User: What surface does the binder cover on this target, a DUF4145 domain-containing protein from Pseudoxanthomonas?

Target: MQPIGQSYDYQEFYTPEYFDPSPALIIVPEQCKSEVRSELKMAFAHAWGDPTSSSAHIRTATERLLDQLRIQKSVTAKGKRQRLTLHRRIELLSVKNPEASELLLAVKWIGNAGVHSGALTQQEVIDALDLLEGALSSLFDPHANRVKVLAKRINKRRGP

Starting minibinder: DRVTYESKDGAKITLRKDPDRPGRMTFTLEELFDLIDDAYAAGDLSEESYRDNRELLEAVAAAR

This is the structural model for those sequences.
């Protein structure tokens, strides 16, 4: 029901296509270092009208996040240095945080689909940002994550 | 139906007017104000960025 005394017979809608500086589209924990934050700011600015560019920044932000977490970038085999793929680096994270690893892997698959199709949708970018937010929460806010898990367990079994 | 507004400090928004909500990233003007207000309250926007965002949305409001 529209309010009485306001413009109830027409509602104008706006779709931003560029917004700089952009409000953050997810919660970015204070623990994220500047290289991660810089890429996320670009991802937010582009999410409004250029999902493909936004996705590229999300992928780079994920790589900078793994760098911040000191996840190995390369391996030496027979004296030859080889760079690890993003996928492999995310798998290495699973040793320390399997939940974040799973979420980041989903972020990677969304980004990869956009590269192959050439047309990433805005909804797919928003989904990727939501998954990344979950990974960041698991990595940097374990108390909030712990209470969410506790609540889910209590609600599932309807008791302590 | 696309317009661009710019603040005195170079902040910028480009908006498309839509007849309905084609997606999650489509808002009423009131919702856009709520978005930046909530971001500022959560600490996700600096005071300077918030002032810039407010200036942009106020220009949109004045043009209606």
């Amino acid at each position: 029901m529209q309010p009485i005394g306001q413009s109830y017979d027409y509602q104008e809608f706006y779709t931003p296509e560029y917004f700089d500086p952009s409000p953050a589209l997810i919660i970015v924990p204070e623990q994220c270092k500047s290289e991660v934050r810089s890429e996320l700011k670009m991802a937010f600015a582009h999410a409004w009208g250029d999902p493909t560019s936004s996705s590229a920044h999300i992928r780079t932000a994920t790589e900078r996040l793994l760098d911040q977490l000191r996840i190995q970038k390369s391996v030496t085999a027979k004296g030859k240095r080889q760079r690890l793929t993003l996928h492999r680096r995310i798998e290495l994270l699973s040793v320390k945080n399997p939940e974040a690893s799973e979420l980041l892997l989903a972020v990677k698959w969304i980004g990869n689909a956009g590269v192959h199709s050439g047309a990433l949708t805005q909804q797919e970018v928003i989904d990727a940002l939501d998954l990344l937010e979950g990974a960041l929460s698991s990595l940097f806010d374990p108390h909030a994550n712990r209470v969410k898990v506790l609540a889910k367990r209590i609600n599932k079994r309807r008791g302590p | 139906d696309r317009v661009t507004y710019e603040s005195k400090d170079g902040a910028k928004i480009t908006l498309r007017k839509d007849p309905d909500r084609p997606g999650r990233m489509t808002f009423t003007l009131e919702e856009l104000f709520d978005l930046i207000d909530d971001a500022y309250a959560a600490g996700d926007l600096s005071e300077e960025s918030y002032r810039d965002n407010r200036e942009l949305l106020e220009a949109v409001a004045a043009a209606r």

Expert: It covers the target's strand residues Phe13 to Asp20, the following loop around Pro23, and nearby Trp48. The binder's second strand pairs with that strand, while its loops and helices pack alongside. All structures and effects here are computed by comparing predicted interfaces, not measured.

User: The first trial is Ile13Val/Arg24Lys. What happens?

Expert: The pair is predicted to be harmless. Valine on the binder's second strand still touches target Phe19. In the loop, lysine trades arginine's salt bridge with target Asp130 for packing on Gln123. The starting design remains the current lead.

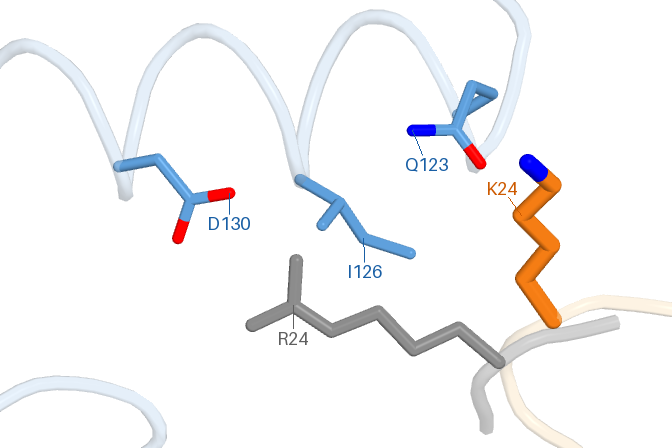
Arg24Lys near target Gln123, Ile126 and Asp130, with the old side chain gray, the new one orange and target residues blue. In every panel, a dashed line is a polar contact in that particular model; the description keeps to bonds found in a majority of the models.

User: And Pro22His/Leu45Met?

Expert: The predicted effect is neutral, so neither stays. Both are loop positions: the binder's proline only grazes target Thr15, histidine finds no steady partner, and methionine takes over leucine's hydrophobic contact with target Pro23.

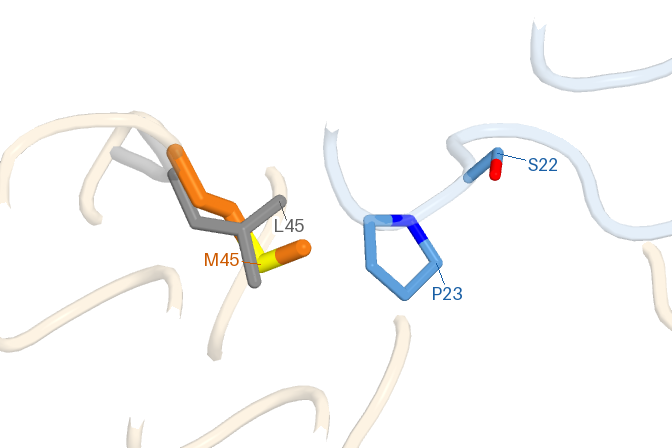
Leu45Met beside target Ser22 and Pro23.

User: What about Asp18Glu/Met25Leu?

Expert: The prediction hardly moves, and the current lead stands. Glutamate keeps the strand's hydrogen bonds to target Phe13 and Thr15 and adds packing on both. The loop leucine retains target Gln122 but loses methionine's contacts with Leu25, Trp48 and Ile126.

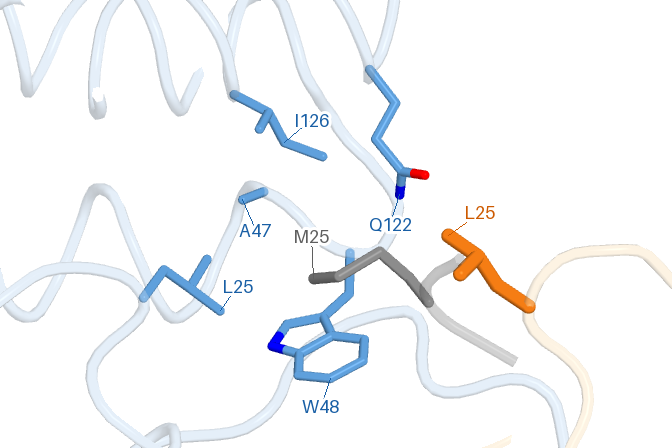
Met25Leu among target Leu25, Trp48, Gln122 and Ile126.

User: What does Thr26Ser do?

Expert: It is predicted to be harmless, and is not kept. This loop position still hydrogen-bonds to target Thr15 but stops touching Phe13, suggesting that threonine's methyl group is dispensable.

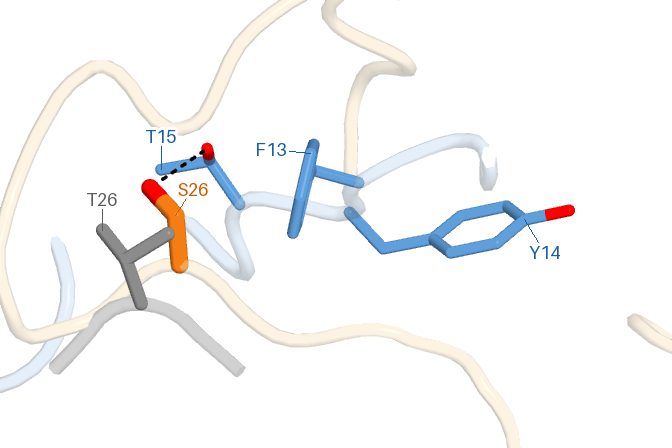
Thr26Ser beside target Phe13, Tyr14 and Thr15.

User: How does Lys12Leu/Val60Tyr fare?

Expert: It is a large predicted loss and is discarded. In the current lead, the strand lysine packs on target Tyr18 and pairs backbones with Asp20, while the second helix's valine meets target Tyr14. The variant has no reliable placement, so crowding by tyrosine is only a guess.

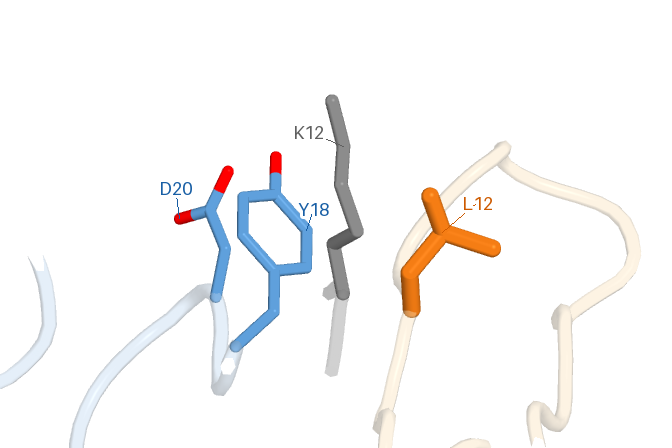
Lys12Leu with target Tyr18 and Asp20.

User: And Asp18Arg/Asp44Glu?

Expert: The predicted effect is neutral, leaving the current lead in place. The strand arginine keeps the backbone bond to target Phe13 but loses the hydrogen bond to Thr15. The longer loop glutamate reaches past target Ala24 to Val28 and a salt bridge with Arg37.

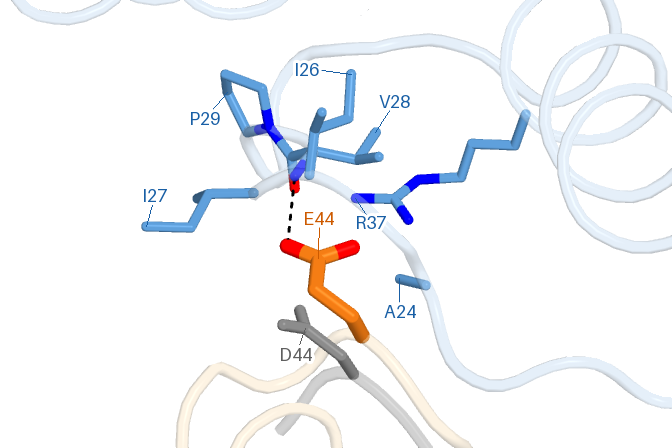
Asp44Glu near target Ala24, Val28 and Arg37.

User: What comes of Lys12Glu/Ala39Ser?

Expert: A large predicted gain makes this the current lead. Glutamate keeps lysine's contacts with target Tyr18 and Asp20. Serine, in the first helix, still packs on target Pro23 and adds a hydrogen bond to the Ala24 backbone. Binder Leu29 and Arg64 also reach target Tyr14. The new bond may anchor the helix, though this trial cannot separate the edits.

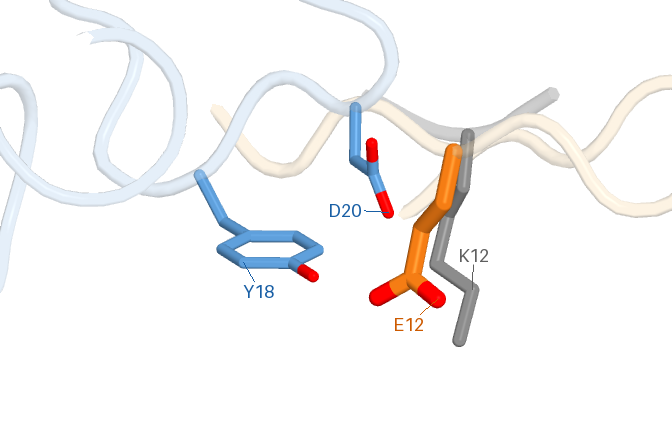
Lys12Glu beside target Tyr18 and Asp20.

User: What about Arg16Gln?

Expert: It is predicted to be harmless, and is left behind. The strand keeps its backbone bond to target Thr15, while losing packing there and a salt bridge with Glu17. Backbone pairing seems to matter more here than charge.

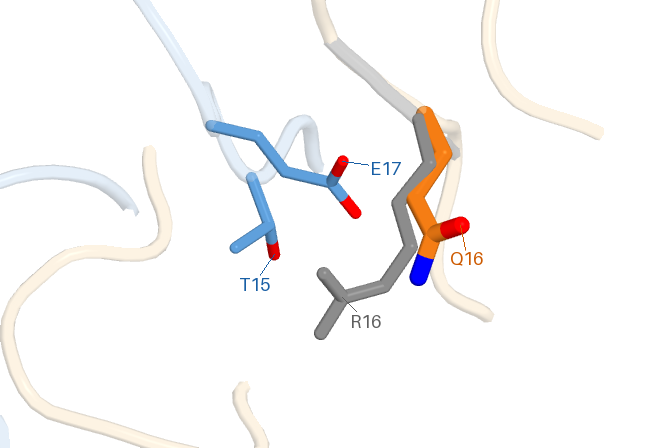
Arg16Gln beside target Thr15 and Glu17.

User: And Phe27Leu/Ser39Glu?

Expert: The predicted effect is negative, so both go. The loop leucine preserves phenylalanine's contacts with target Tyr14 and Trp48. Glutamate loses serine's bond to target Ala24, and binder Asp44 and Leu45 slip off the same target loop. That points toward position 39 without isolating it.

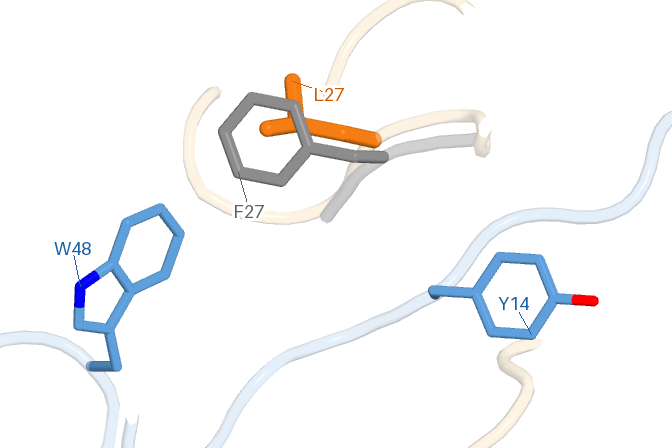
Phe27Leu with target Tyr14 and Trp48.

User: How about Lys17Arg/Leu32Tyr?

Expert: The pair is predicted to be very harmful and is dropped. The strand lysine packs on target Tyr14 and forms a salt bridge with target Glu12; the first helix's leucine lightly brushes target Tyr14, Pro16 and Phe19. Tyrosine may not fit there, but without a dependable docked structure the cause is unclear.

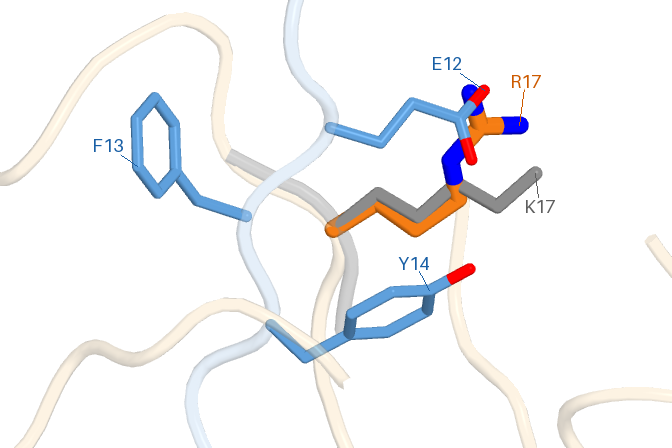
Lys17Arg, overlaid on the earlier design's pose, near target Glu12, Phe13 and Tyr14.

User: What does Ser39Val do?

Expert: It brings a predicted loss, so serine stays. Valine packs on target Pro21 and Pro23 but has no hydroxyl for the Ala24 backbone, and binder Ile36 and Asp44 lose their hold on that loop. This single edit suggests that a small hydrogen-bond donor suits the spot better than hydrophobic bulk.

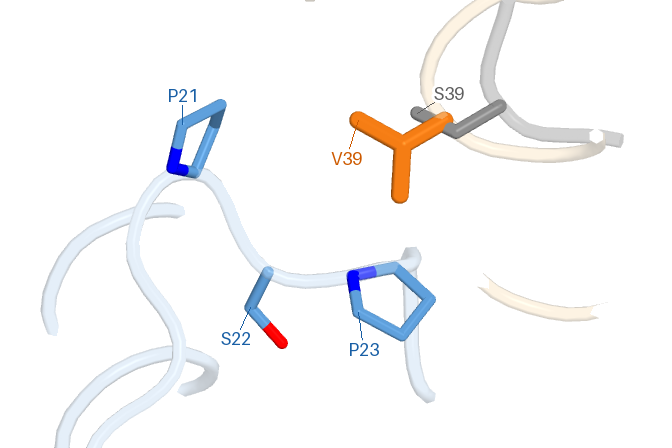
Ser39Val by target Pro21, Ser22 and Pro23, with the old binder overlaid on the new pose.

User: And Asn53Met?

Expert: The predicted effect is negative, and asparagine stays. In the second helix, methionine keeps the contact with target Phe19 but swaps a hydrogen bond to the Pro21 backbone for packing on that residue. Neighboring contacts reshuffle, leaving no clear cause.

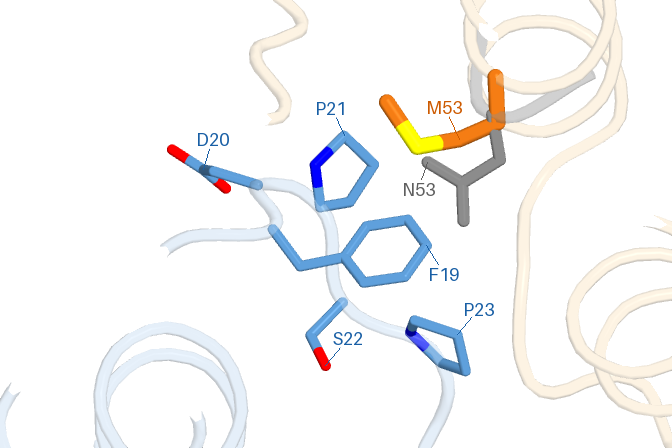
Asn53Met along target Phe19 to Pro23.

User: What about Thr14Lys/Asp44Phe?

Expert: This pair is predicted to be helpful and becomes the current lead. Lysine keeps the strand's backbone bonds to target Glu17 and Tyr18 and adds packing on Tyr18. Where the loop aspartate meets only target Ala24, phenylalanine also reaches Val28, Lys41 and the target's own Phe44. Both edits plausibly bury more nonpolar surface, and either could be responsible.

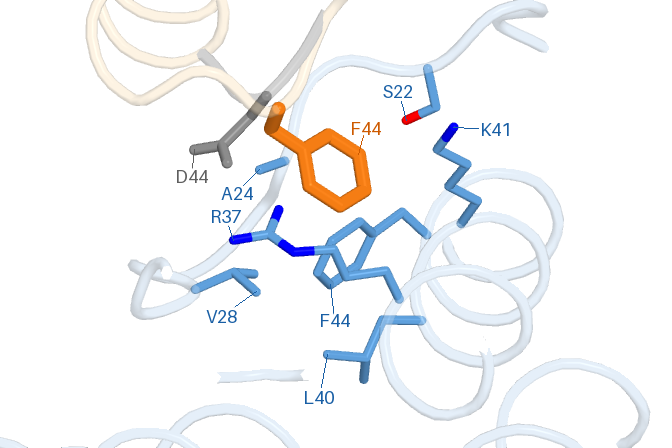
Asp44Phe among target Ala24, Val28, Lys41 and Phe44.

User: How does Ala11Ser/Ile36Ala fare?

Expert: There is no real predicted change, and neither is kept. Serine, like the strand alanine, only skims target Asp20 and Pro21. Shrinking the helix isoleucine nearly removes its contact with target Pro23, perhaps offset by binder Asp52 and Leu57 reaching target Pro21 and Phe19.

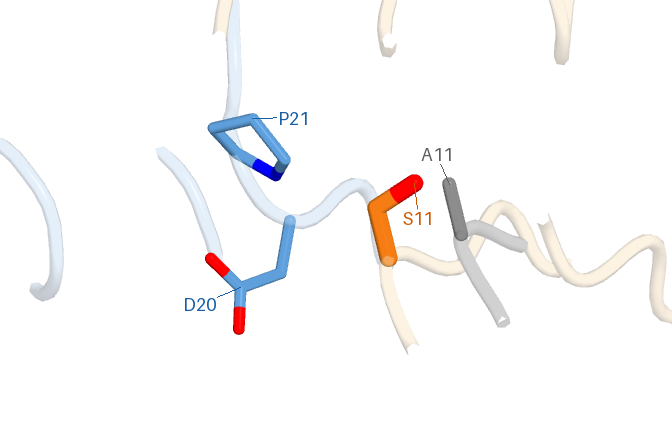
Ala11Ser near target Asp20 and Pro21.

User: And Glu12Gln/Arg16Gln?

Expert: The predicted effect is neutral, so the current lead holds. Both strand positions keep their backbone bonds, and as position 16 loses its salt bridge with target Glu17, binder Lys14 forms one. A negative charge at binder position 12 appears unnecessary.

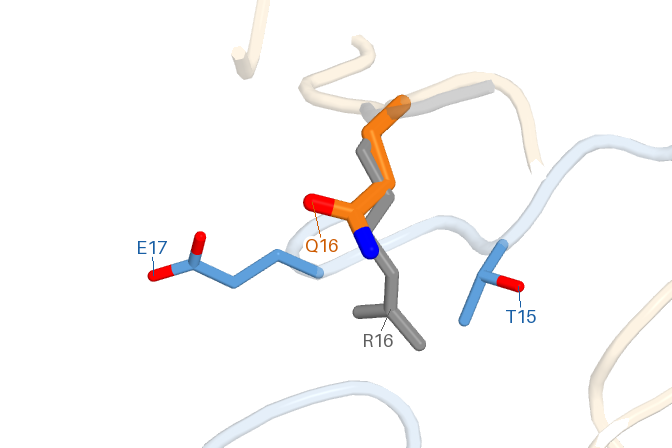
Arg16Gln next to target Thr15 and Glu17.

User: What does Asn53Leu do?

Expert: It gives a predicted gain and becomes the current lead. Leucine gives up the hydrogen bond to target Pro21 and packs on Phe19 and Pro21, while binder Arg24 gains a bond to the backbone of target Leu25. Methionine touches the same pair with the opposite outcome, so hydrophobicity alone is no explanation. Leucine's branched shape may fit better, although the surrounding design has also changed.

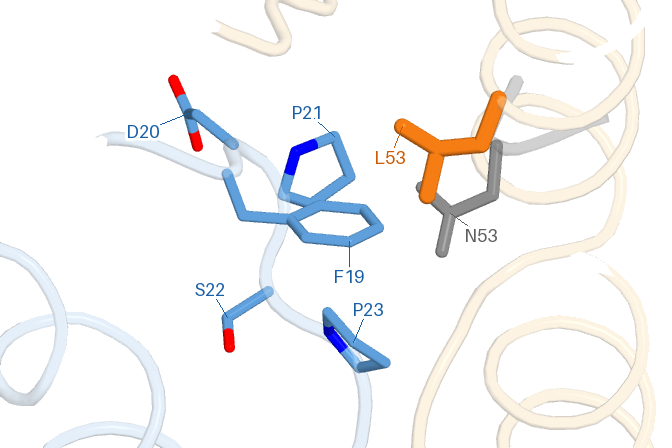
Asn53Leu along target Phe19 to Pro23.

User: What about Ile13Leu/Leu15Trp?

Expert: The predicted effect is negative, and both are rejected. On the strand, the new leucine adds target Pro16 to its Phe19 contact, but tryptophan loses Pro16 and keeps only Tyr14. Binder Val60 also leaves target Tyr14, so the large ring may be pushing its neighbors aside.

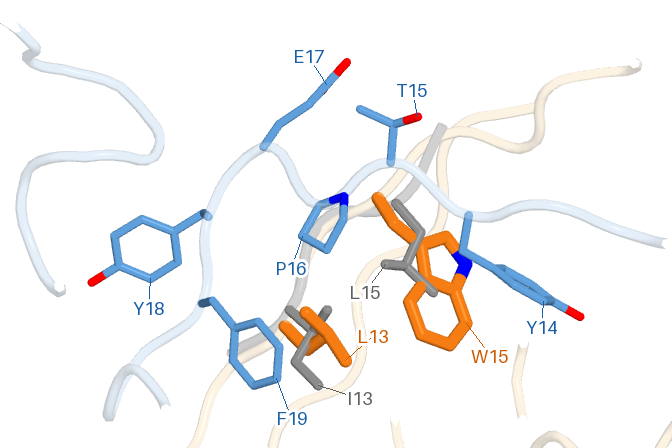
Leu15Trp and Ile13Leu against target Tyr14 to Phe19.

User: Which design is best overall?

Expert: The one carrying Lys12Glu/Thr14Lys/Ala39Ser/Asp44Phe/Asn53Leu, a large predicted gain over the start, with a confidently modelled interface.

Final sequence: DRVTYESKDGAEIKLRKDPDRPGRMTFTLEELFDLIDDSYAAGFLSEESYRDLRELLEAVAAAR

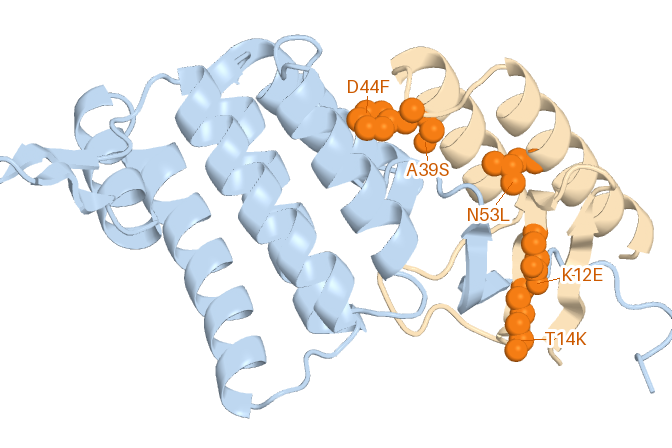
The final complex, with the target pale blue, the binder pale orange and side chains differing from the start as orange spheres.

User: What does this target want from a binder?

Expert: The predictions favor a strand pairing with the target's Phe13 to Asp20 backbone through binder positions 12, 14, 16 and 18, where several polar side chains are tolerated. They favor medium-sized aliphatic residues at binder positions 13, 15 and 53, against target Tyr14, Pro16, Phe19 and Pro21. Serine at 39 offers a hydrogen bond to target Ala24. Phenylalanine at 44 covers the patch around target Val28 and Phe44, though its benefit appears only together with Lys14.

They disfavor valine and probably glutamate at binder position 39, and methionine at 53. Large aromatics at 15, 32 and 60, all near target Tyr14, also look risky, though each comes with a second edit. Individual salt bridges appear less important than backbone pairing and well-fitted packing.